# Mutating a minibinder against an alanine--tRNA ligase-related protein

The target is an alanine--tRNA ligase-related protein from Escherichia coli.

Target sequence: IDLFQALIAAAARETNTKDLANNSLRVIADHIRACSFLIVDGVIPGNEGRGYLLRRIIRRAIRHGYKLGCRAAFFHKLVDDLVAQMGEAYPELREARDRVVEVLRTEEARFFETIEHVMSILDAALGELK

Starting binder sequence: EEEEEEEEEEEEEIKKIKDMVLDKIDVVQDEYERNNEGNLSKEQYYKLLLKNVMRSNSDIPGLRRIYRKIAEQ

A model of the two together, with the target as the first chain:
């Protein structure tokens, strides 16, 4: 099975998405690989430099999960699928698994809270127009 | 039956507005983390940033009414 297709299937599983051709799944699959290896290399999400790049890639993947209808943390759960595909070739990924999961989980929780808060404000305003 | 088509068009327009907001929300979060010194609650800050995003995209139909509702809160 193709590495990329395995990651797409994992993203579909965790977002409960039936349409495997949905472009958001491809974004999520690409970004879990990119984010995980940045974290393996020691990058920490932050406000400048590579940390800012990492934060934006994480957040873009999470926005795509939201577009698919996912309302629970999902992105960090894909780390084990990535390790299953690449961990033998890249033992450093396998060895850093817990750190990668925790970094992603932390950033994901903060961003989901923000998304839901912003959307609730918008939904309230939309409801009052009716 | 024509009323159902108009409702579907309105829901699609609302979806476009939500998708636009979702695409810009990364900017909202970054701005909060960089610039807020604790002077505003999270809700007040998110409303301010939403107003800015909507003002910058005022060519979308119906957006001015949504902007006013948020500003009233």
């Amino acid at each position: 099975i193709d590495l990329f297709q395995a990651l797409i299937a994992a993203a579909a599983r965790e977002t409960n998405t039936k349409d495997l051709a949905n472009n958001s799944l491809r974004v999520i699959a690409d970004h879990i690989r990119a984010c995980s290896f940045l974290i393996v290399d020691g990058v920490i999400p932050g406000n400048e430099g590579r940390g800012y790049l990492l934060r934006r890639i994480i957040r873009r993947a999470i926005r795509h999960g939201y577009k698919l209808g996912c309302r629970a943390a999902f992105f960090h759960k894909l780390v084990d699928d990535l390790v299953a595909q690449m961990g033998e070739a890249y033992p450093e990924l396998r060895e850093a698994r817990d750190r990668v999961v925790e970094v992603l989980r932390t950033e994901e929780a903060r961003f989901f809270e923000t998304i839901e808060h912003v959307m609730s404000i918008l939904d309230a305003a939309l409801g009052e127009l009716k | 039956e024509e009323e159902e088509e108009e409702e579907e068009e309105e829901e699609e327009e609302i979806k476009k507005i939500k998708d636009m907001v979702l695409d810009k929300i990364d900017v909202v979060q970054d701005e909060y983390e960089r610039n807020n010194e604790g002077n505003l609650s999270k809700e007040q800050y998110y409303k301010l940033l939403l107003k800015n995003v909507m003002r910058s995209n005022s060519d979308i139909p119906g957006l001015r009414r949504i902007y006013r509702k948020i500003a009233e809160q």

All structures and binding changes described here are computational predictions, not experimental observations.

## Candidate 1: K47R and Q73A

The predicted effect of K47R and Q73A on binding, judged against the starting design, is neutral. Arginine rests against target Ile121 just as lysine does, offering a similar long, positively charged side chain. Alanine at position 73 gives up only a glancing contact with target Glu128. The starting sequence remains the working design.

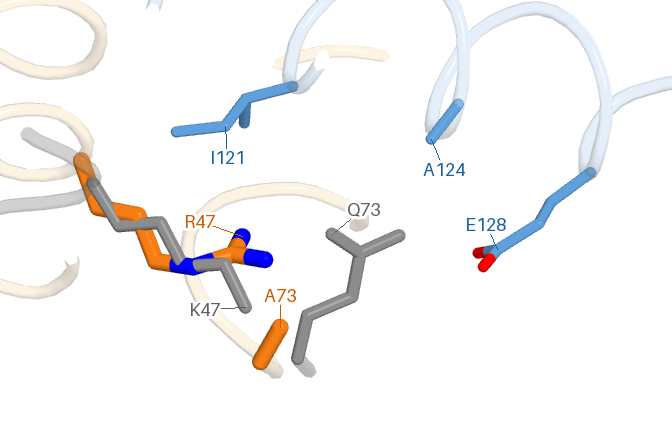
K47R and Q73A near target Ile121, Ala124 and Glu128, with old side chains in gray, new ones in orange and target residues in blue. Only one of the repeated predictions is pictured each time, with dashes for its possible hydrogen bonds; some don't hold up in repeat predictions, and the text doesn't count them.

## Candidate 2: K18F, Y46N and K69Q

For the binder carrying K18F, Y46N and K69Q, predicted association with the target is disfavored relative to the working design. No reliable bound structure emerges, so only the old contacts offer clues. Phenylalanine cannot keep the salt bridge from binder Lys18 to target Asp123, and asparagine is probably too small to replace binder Tyr46 against target Thr114, His117 and Val118. Blame cannot be apportioned, and all three mutations are dropped.

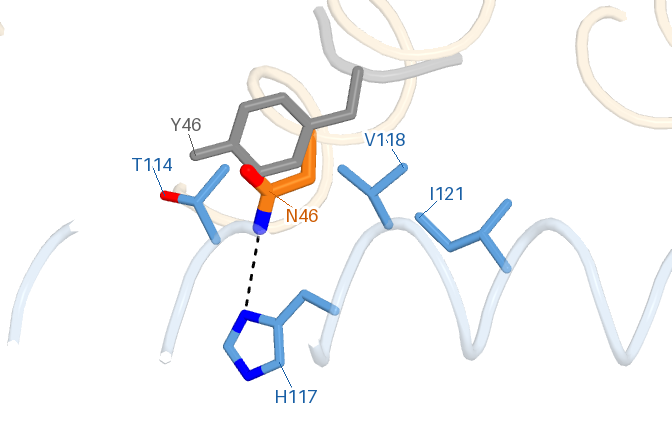
Y46N beside target Thr114, His117, Val118 and Ile121.

## Candidate 3: Q29T and K42A

The variant with Q29T and K42A behaves as an improved binder in the model. Binder Gln29 touches target Arg59, Phe111 and Thr114 and hydrogen-bonds to the last, whereas threonine simply leans on Thr114. Position 42 grazes target His117 before and after. These sparser contacts do not explain the gain. Both mutations enter the working design.

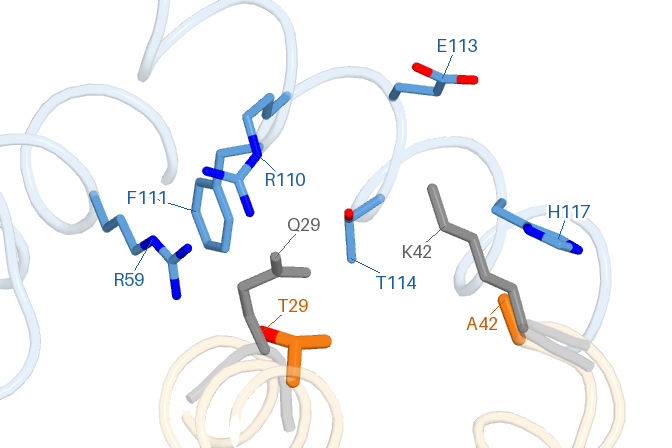
Q29T and K42A with target Arg59, Phe111, Glu113, Thr114 and His117.

## Candidate 4: D26M, L50K and K69Q

With D26M, L50K and K69Q, modelled binding drops sharply, and the binder cannot be placed with confidence. Methionine removes the charge that pairs binder Asp26 with target Arg63. Lysine adds a charge where binder Leu50 meets the hydrophobic target residues Val118, Ile121 and Leu122. Either could be costly, and K69Q may contribute as well. None is kept.

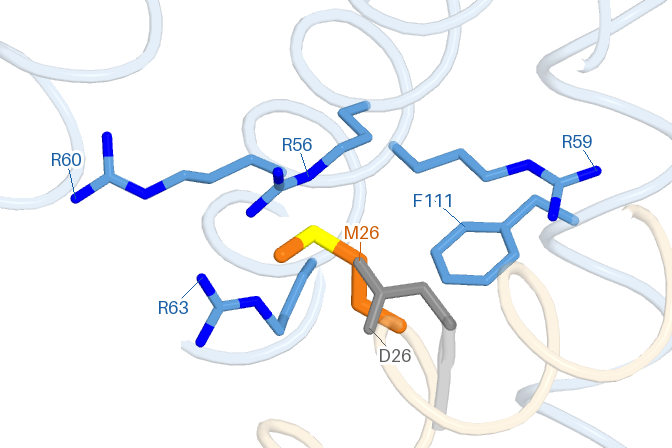
D26M among target Arg56, Arg59, Arg60, Arg63 and Phe111.

## Candidate 5: K18R

The computed effect of K18R, judged against the working design, is a reduction in binding. Arginine preserves the salt bridge to target Asp123 and adds contacts with target Met119 and Leu126, but brings its positive charge close to target Arg71. Elsewhere, binder Val21, Leu22 and Tyr46 lose some packing. Repulsion or these shifts may outweigh the additions in this setting, and the lysine stays.

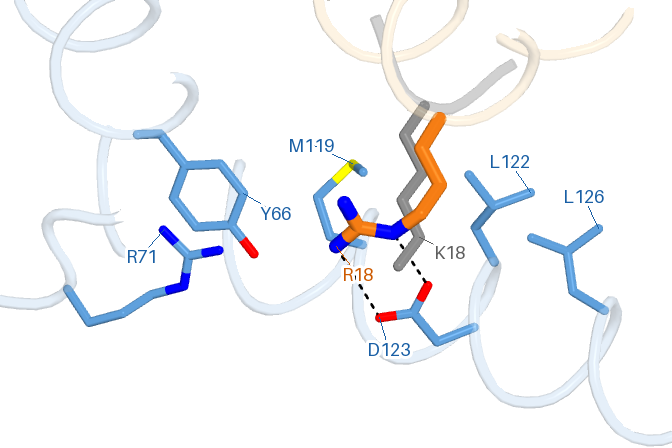
K18R with target Arg71, Met119, Leu122, Asp123 and Leu126.

## Candidate 6: D30L

For the binder carrying D30L, predicted association is favored over the working design. Aspartate at this first-helix position touches only target Tyr52, while leucine also reaches target Arg55, Arg56 and Arg59. An acid might seem the natural partner for these residues, but arginine has a hydrocarbon stem, and those stems and the tyrosine ring plausibly make a good seat for leucine. D30L is carried forward.

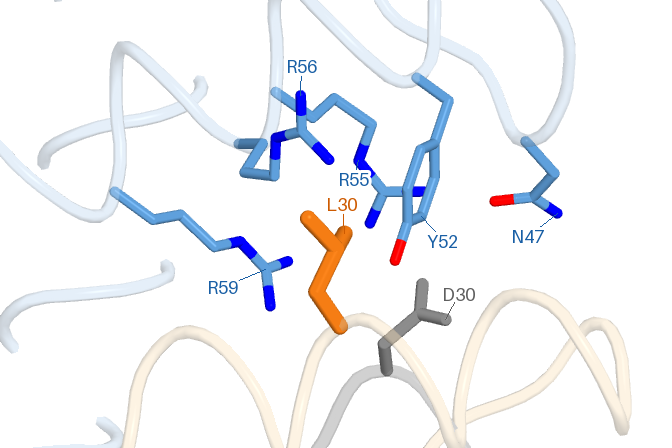
D30L beside target Asn47, Tyr52, Arg55, Arg56 and Arg59.

## Candidate 7: I14K and K69I

The variant with I14K and K69I is predicted to be a compromised binder. Lysine at position 14 retains the contact with target Leu126 and adds a hydrogen bond to its backbone. Isoleucine at 69 extends the contact with target Leu129 to Ala125 and Glu128. Neither local change explains the decline, though some packing disappears elsewhere, including that of binder Leu22 against target Arg63. The pair is set aside.

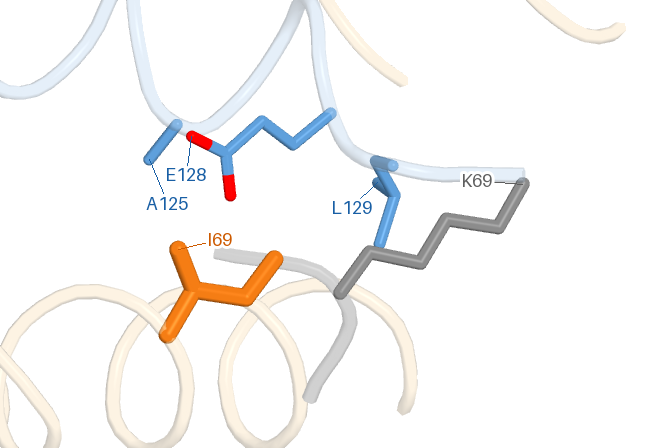
K69I near target Ala125, Glu128 and Leu129, with the old binder laid onto the new pose.

## Candidate 8: D26E

With D26E, binding falls steeply, according to the model. Glutamate keeps the salt bridge to target Arg63 and still lies against target Arg59 and Arg60, but no longer touches target Phe111. Because the charge is unchanged, the likely difficulty is the extra methylene group, which suggests a site sensitive to side-chain length. The working design keeps Asp26.

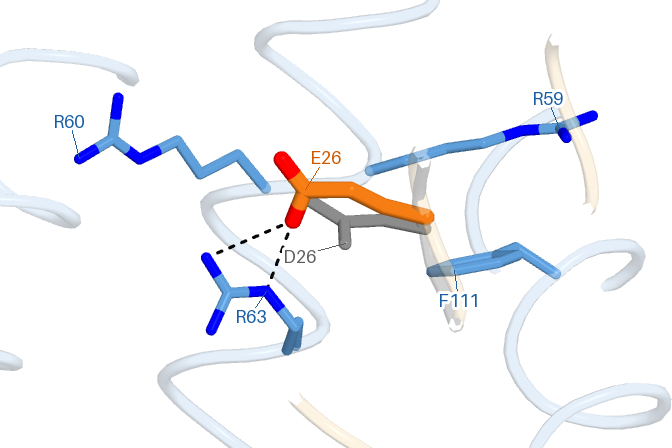
D26E among target Arg59, Arg60, Arg63 and Phe111.

## Candidate 9: K69I

The predicted effect of K69I alone is a large reduction in binding. Both lysine and isoleucine touch target Leu129, so the local contacts give no clear reason, although several others rearrange. Candidate 7 loses less from the same working design, hinting that I14K softens the damage. K69I is rejected.

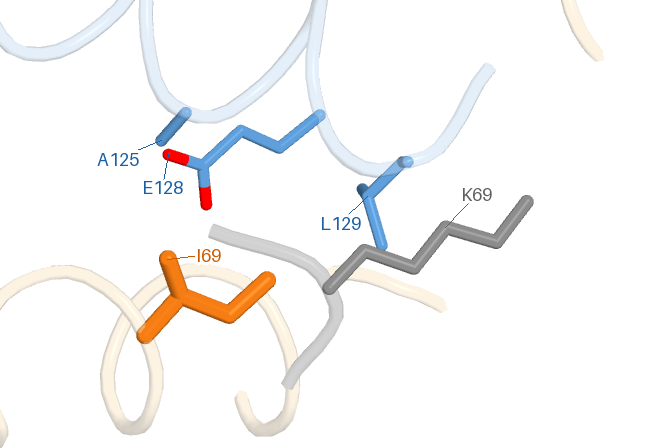
K69I with target Ala125, Glu128 and Leu129, the old binder superimposed on the new pose.

## Candidate 10: I14K, L22I and V27D

For the binder carrying I14K, L22I and V27D, computed association is favored over the working design. Binder Val27 has no stable partner, but aspartate there forms a salt bridge with target Arg60, as binder Asp26 now does too. Isoleucine at 22 keeps leucine's contacts with target Arg63, Tyr66 and Lys67 and adds Met119, while position 14 stays on target Leu126. Better charge pairing and packing may both help, though their shares cannot be separated. All three mutations are adopted.

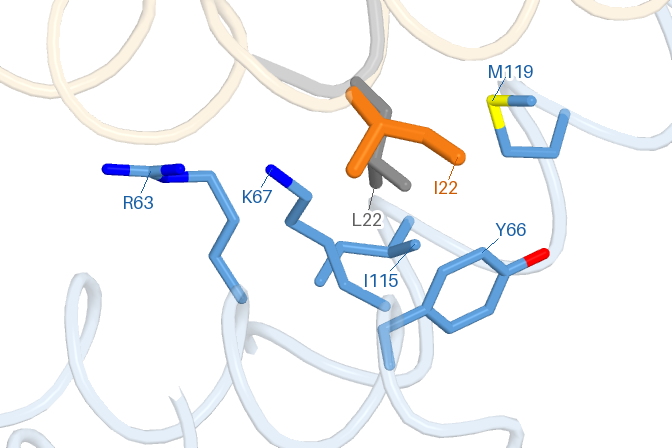
L22I against target Arg63, Tyr66, Lys67, Ile115 and Met119.

## Candidate 11: K18Y and A42W

The variant with K18Y and A42W behaves as a severely compromised binder in the model. Tyrosine trades the salt bridge to target Asp123 for a hydrogen bond and loses touch with target Met119. Tryptophan keeps alanine's contact with target His117 and also reaches Thr114. The lost charge pair, the added bulk or both may be responsible, and neither mutation is retained.

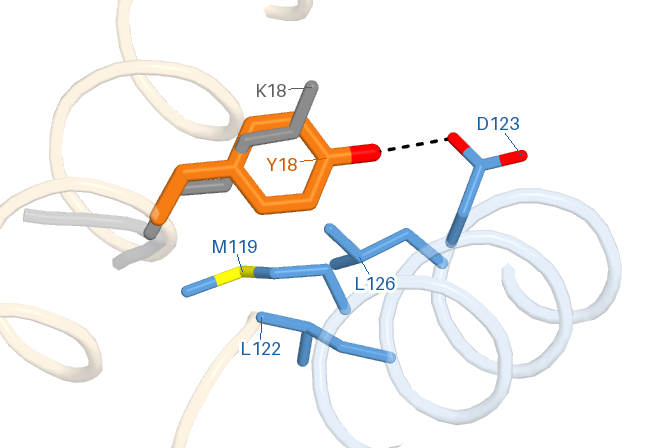
K18Y beside target Met119, Leu122, Asp123 and Leu126.

## Candidate 12: V21I, I22K and E31M

With V21I, I22K and E31M, predicted binding drops sharply. Position 21 still meets target Leu122, and position 31 loses only a faint contact with target Tyr52. Lysine at 22, however, leaves target Arg63, Tyr66 and Lys67, and neighboring binder Asp23 loses its salt bridges to that arginine and lysine. Repulsion from this basic patch is a plausible cause, though I22K is not tested alone. The working design is unchanged.

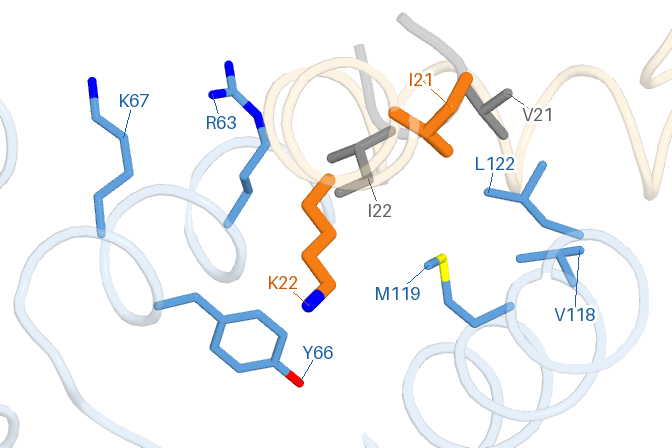
I22K and V21I with target Arg63, Tyr66, Lys67, Val118, Met119 and Leu122.

## Candidate 13: K69I

Judged against the current working design, the modelled effect of K69I is a large reduction in binding. Binder Lys69 now forms a salt bridge with target Glu128, which isoleucine exchanges for packing against target Ala125, Glu128 and Leu129. Losing that bridge may matter, but it cannot be the whole explanation, since candidate 9 suffers with no such bridge to lose. The lysine is retained.

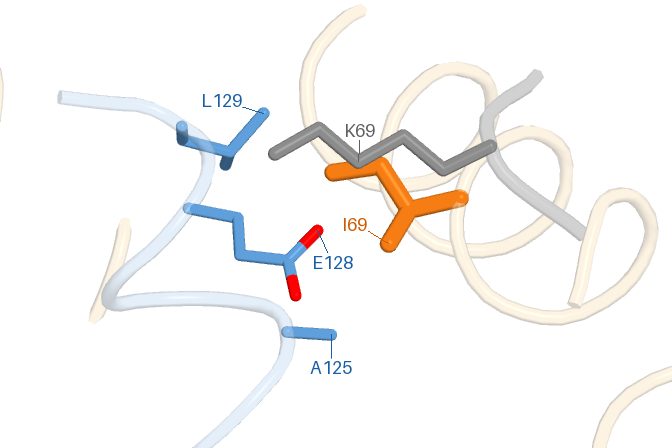
K69I alongside target Ala125, Glu128 and Leu129.

## Candidate 14: K18R and A42K

For the binder carrying K18R and A42K, predicted association is strongly disfavored relative to the working design. Arginine holds the salt bridge to target Asp123 but loses contact with target Leu122. Where binder Ala42 sits against target His117, lysine only brushes that residue and target Ile121. Looser packing at either site could contribute, but these modest changes hardly explain so large a loss. The pair is discarded.

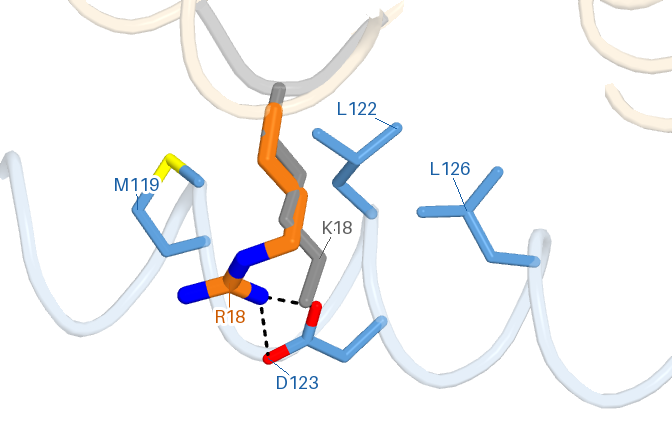
K18R near target Met119, Leu122, Asp123 and Leu126.

## Candidate 15: E10L and K18R

The variant with E10L and K18R is predicted to be an improved binder. Binder Glu10 scarcely reaches target Lys130, whereas leucine settles against both target Leu129 and Lys130. Binder Arg18 pairs with target Asp123 but lies near the like charge of target Arg71. The earlier results with K18R point to the new leucine as the likelier source of the gain, although E10L is never tested alone. Both mutations join the working design.

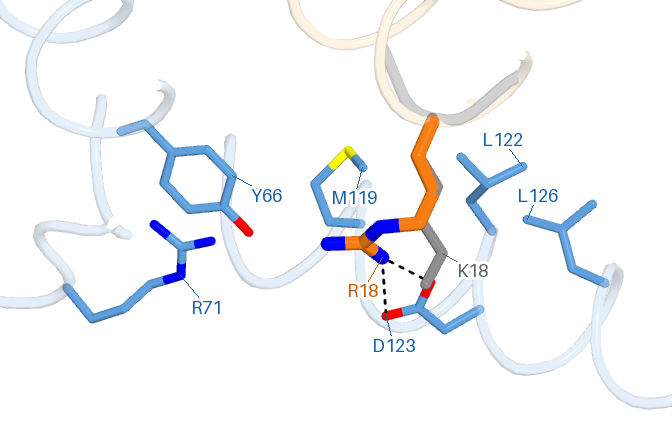
K18R among target Tyr66, Arg71, Met119, Leu122, Asp123 and Leu126.

## Candidate 16: L40V and R55K

With L40V and R55K, computed binding holds steady. Binder position 40 lies in a loop and position 55 in the second helix, and neither makes a lasting contact with the target before or after these conservative mutations. The working design stays as it is.

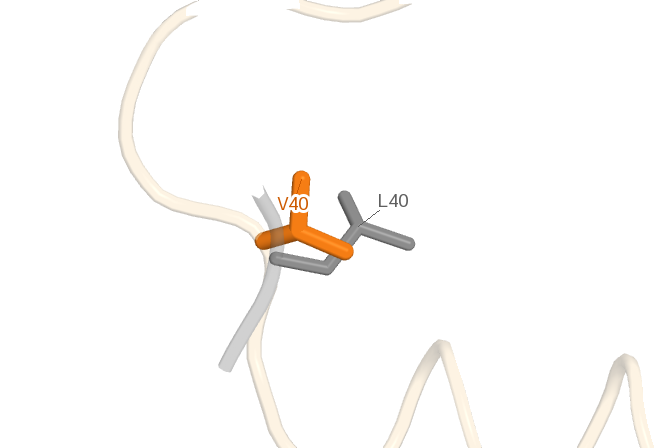
L40V, with no target residue close enough to be drawn.

## The resulting design

The best design overall is candidate 15, which carries E10L, I14K, K18R, L22I, V27D, Q29T, D30L and K42A. It is predicted to bind far better than the starting design, and its interface is modelled with confidence.

Final sequence: EEEEEEEEELEEEKKKIRDMVIDKIDDVTLEYERNNEGNLSAEQYYKLLLKNVMRSNSDIPGLRRIYRKIAEQ

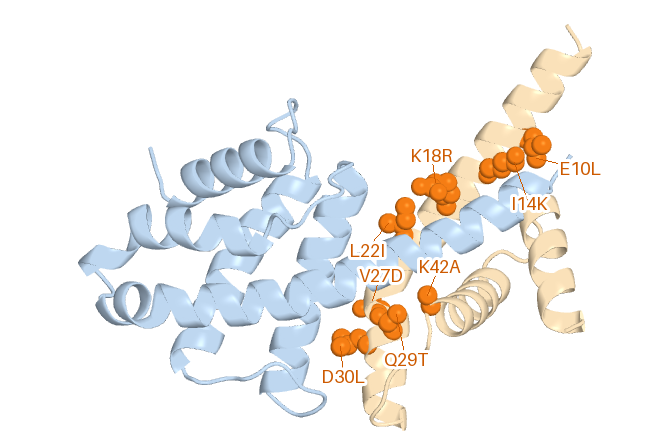
The whole final complex, with the target in pale blue, the binder in pale orange and side chains that differ from the start as orange spheres.

## What this target wants from a binder

The predictions favor a first helix that presents acids to the target's basic patch: binder Asp23 to target Arg63 and Lys67, Asp26 to target Arg60 and Arg63, Asp27 to target Arg60, and Glu33 to target Arg59. At position 26, aspartate is strongly preferred to glutamate.

Around these acids, the model favors aliphatic side chains. Binder Leu30, against target Tyr52 and the nearby arginines, has the clearest support. Binder Ile22, against target Tyr66 and Met119, and Leu10, against target Leu129, arrive only in combination with other mutations, as do the small Thr29 and Ala42.

Positive charges are favored at binder position 18, facing target Asp123, and at 69, where lysine faces target Glu128. Arginine at 18 shows no advantage on its own. The binder's second helix contributes aromatic packing, with Tyr45 on target Thr114 and Tyr46 on target Ile121 and Leu122.

The predictions argue most directly against glutamate at 26 and isoleucine at 69. With less certainty, because the evidence comes from combined mutations, they also discourage aromatics at 18, lysine at 22 or 50, methionine at 26, large residues at 42 and asparagine at 46.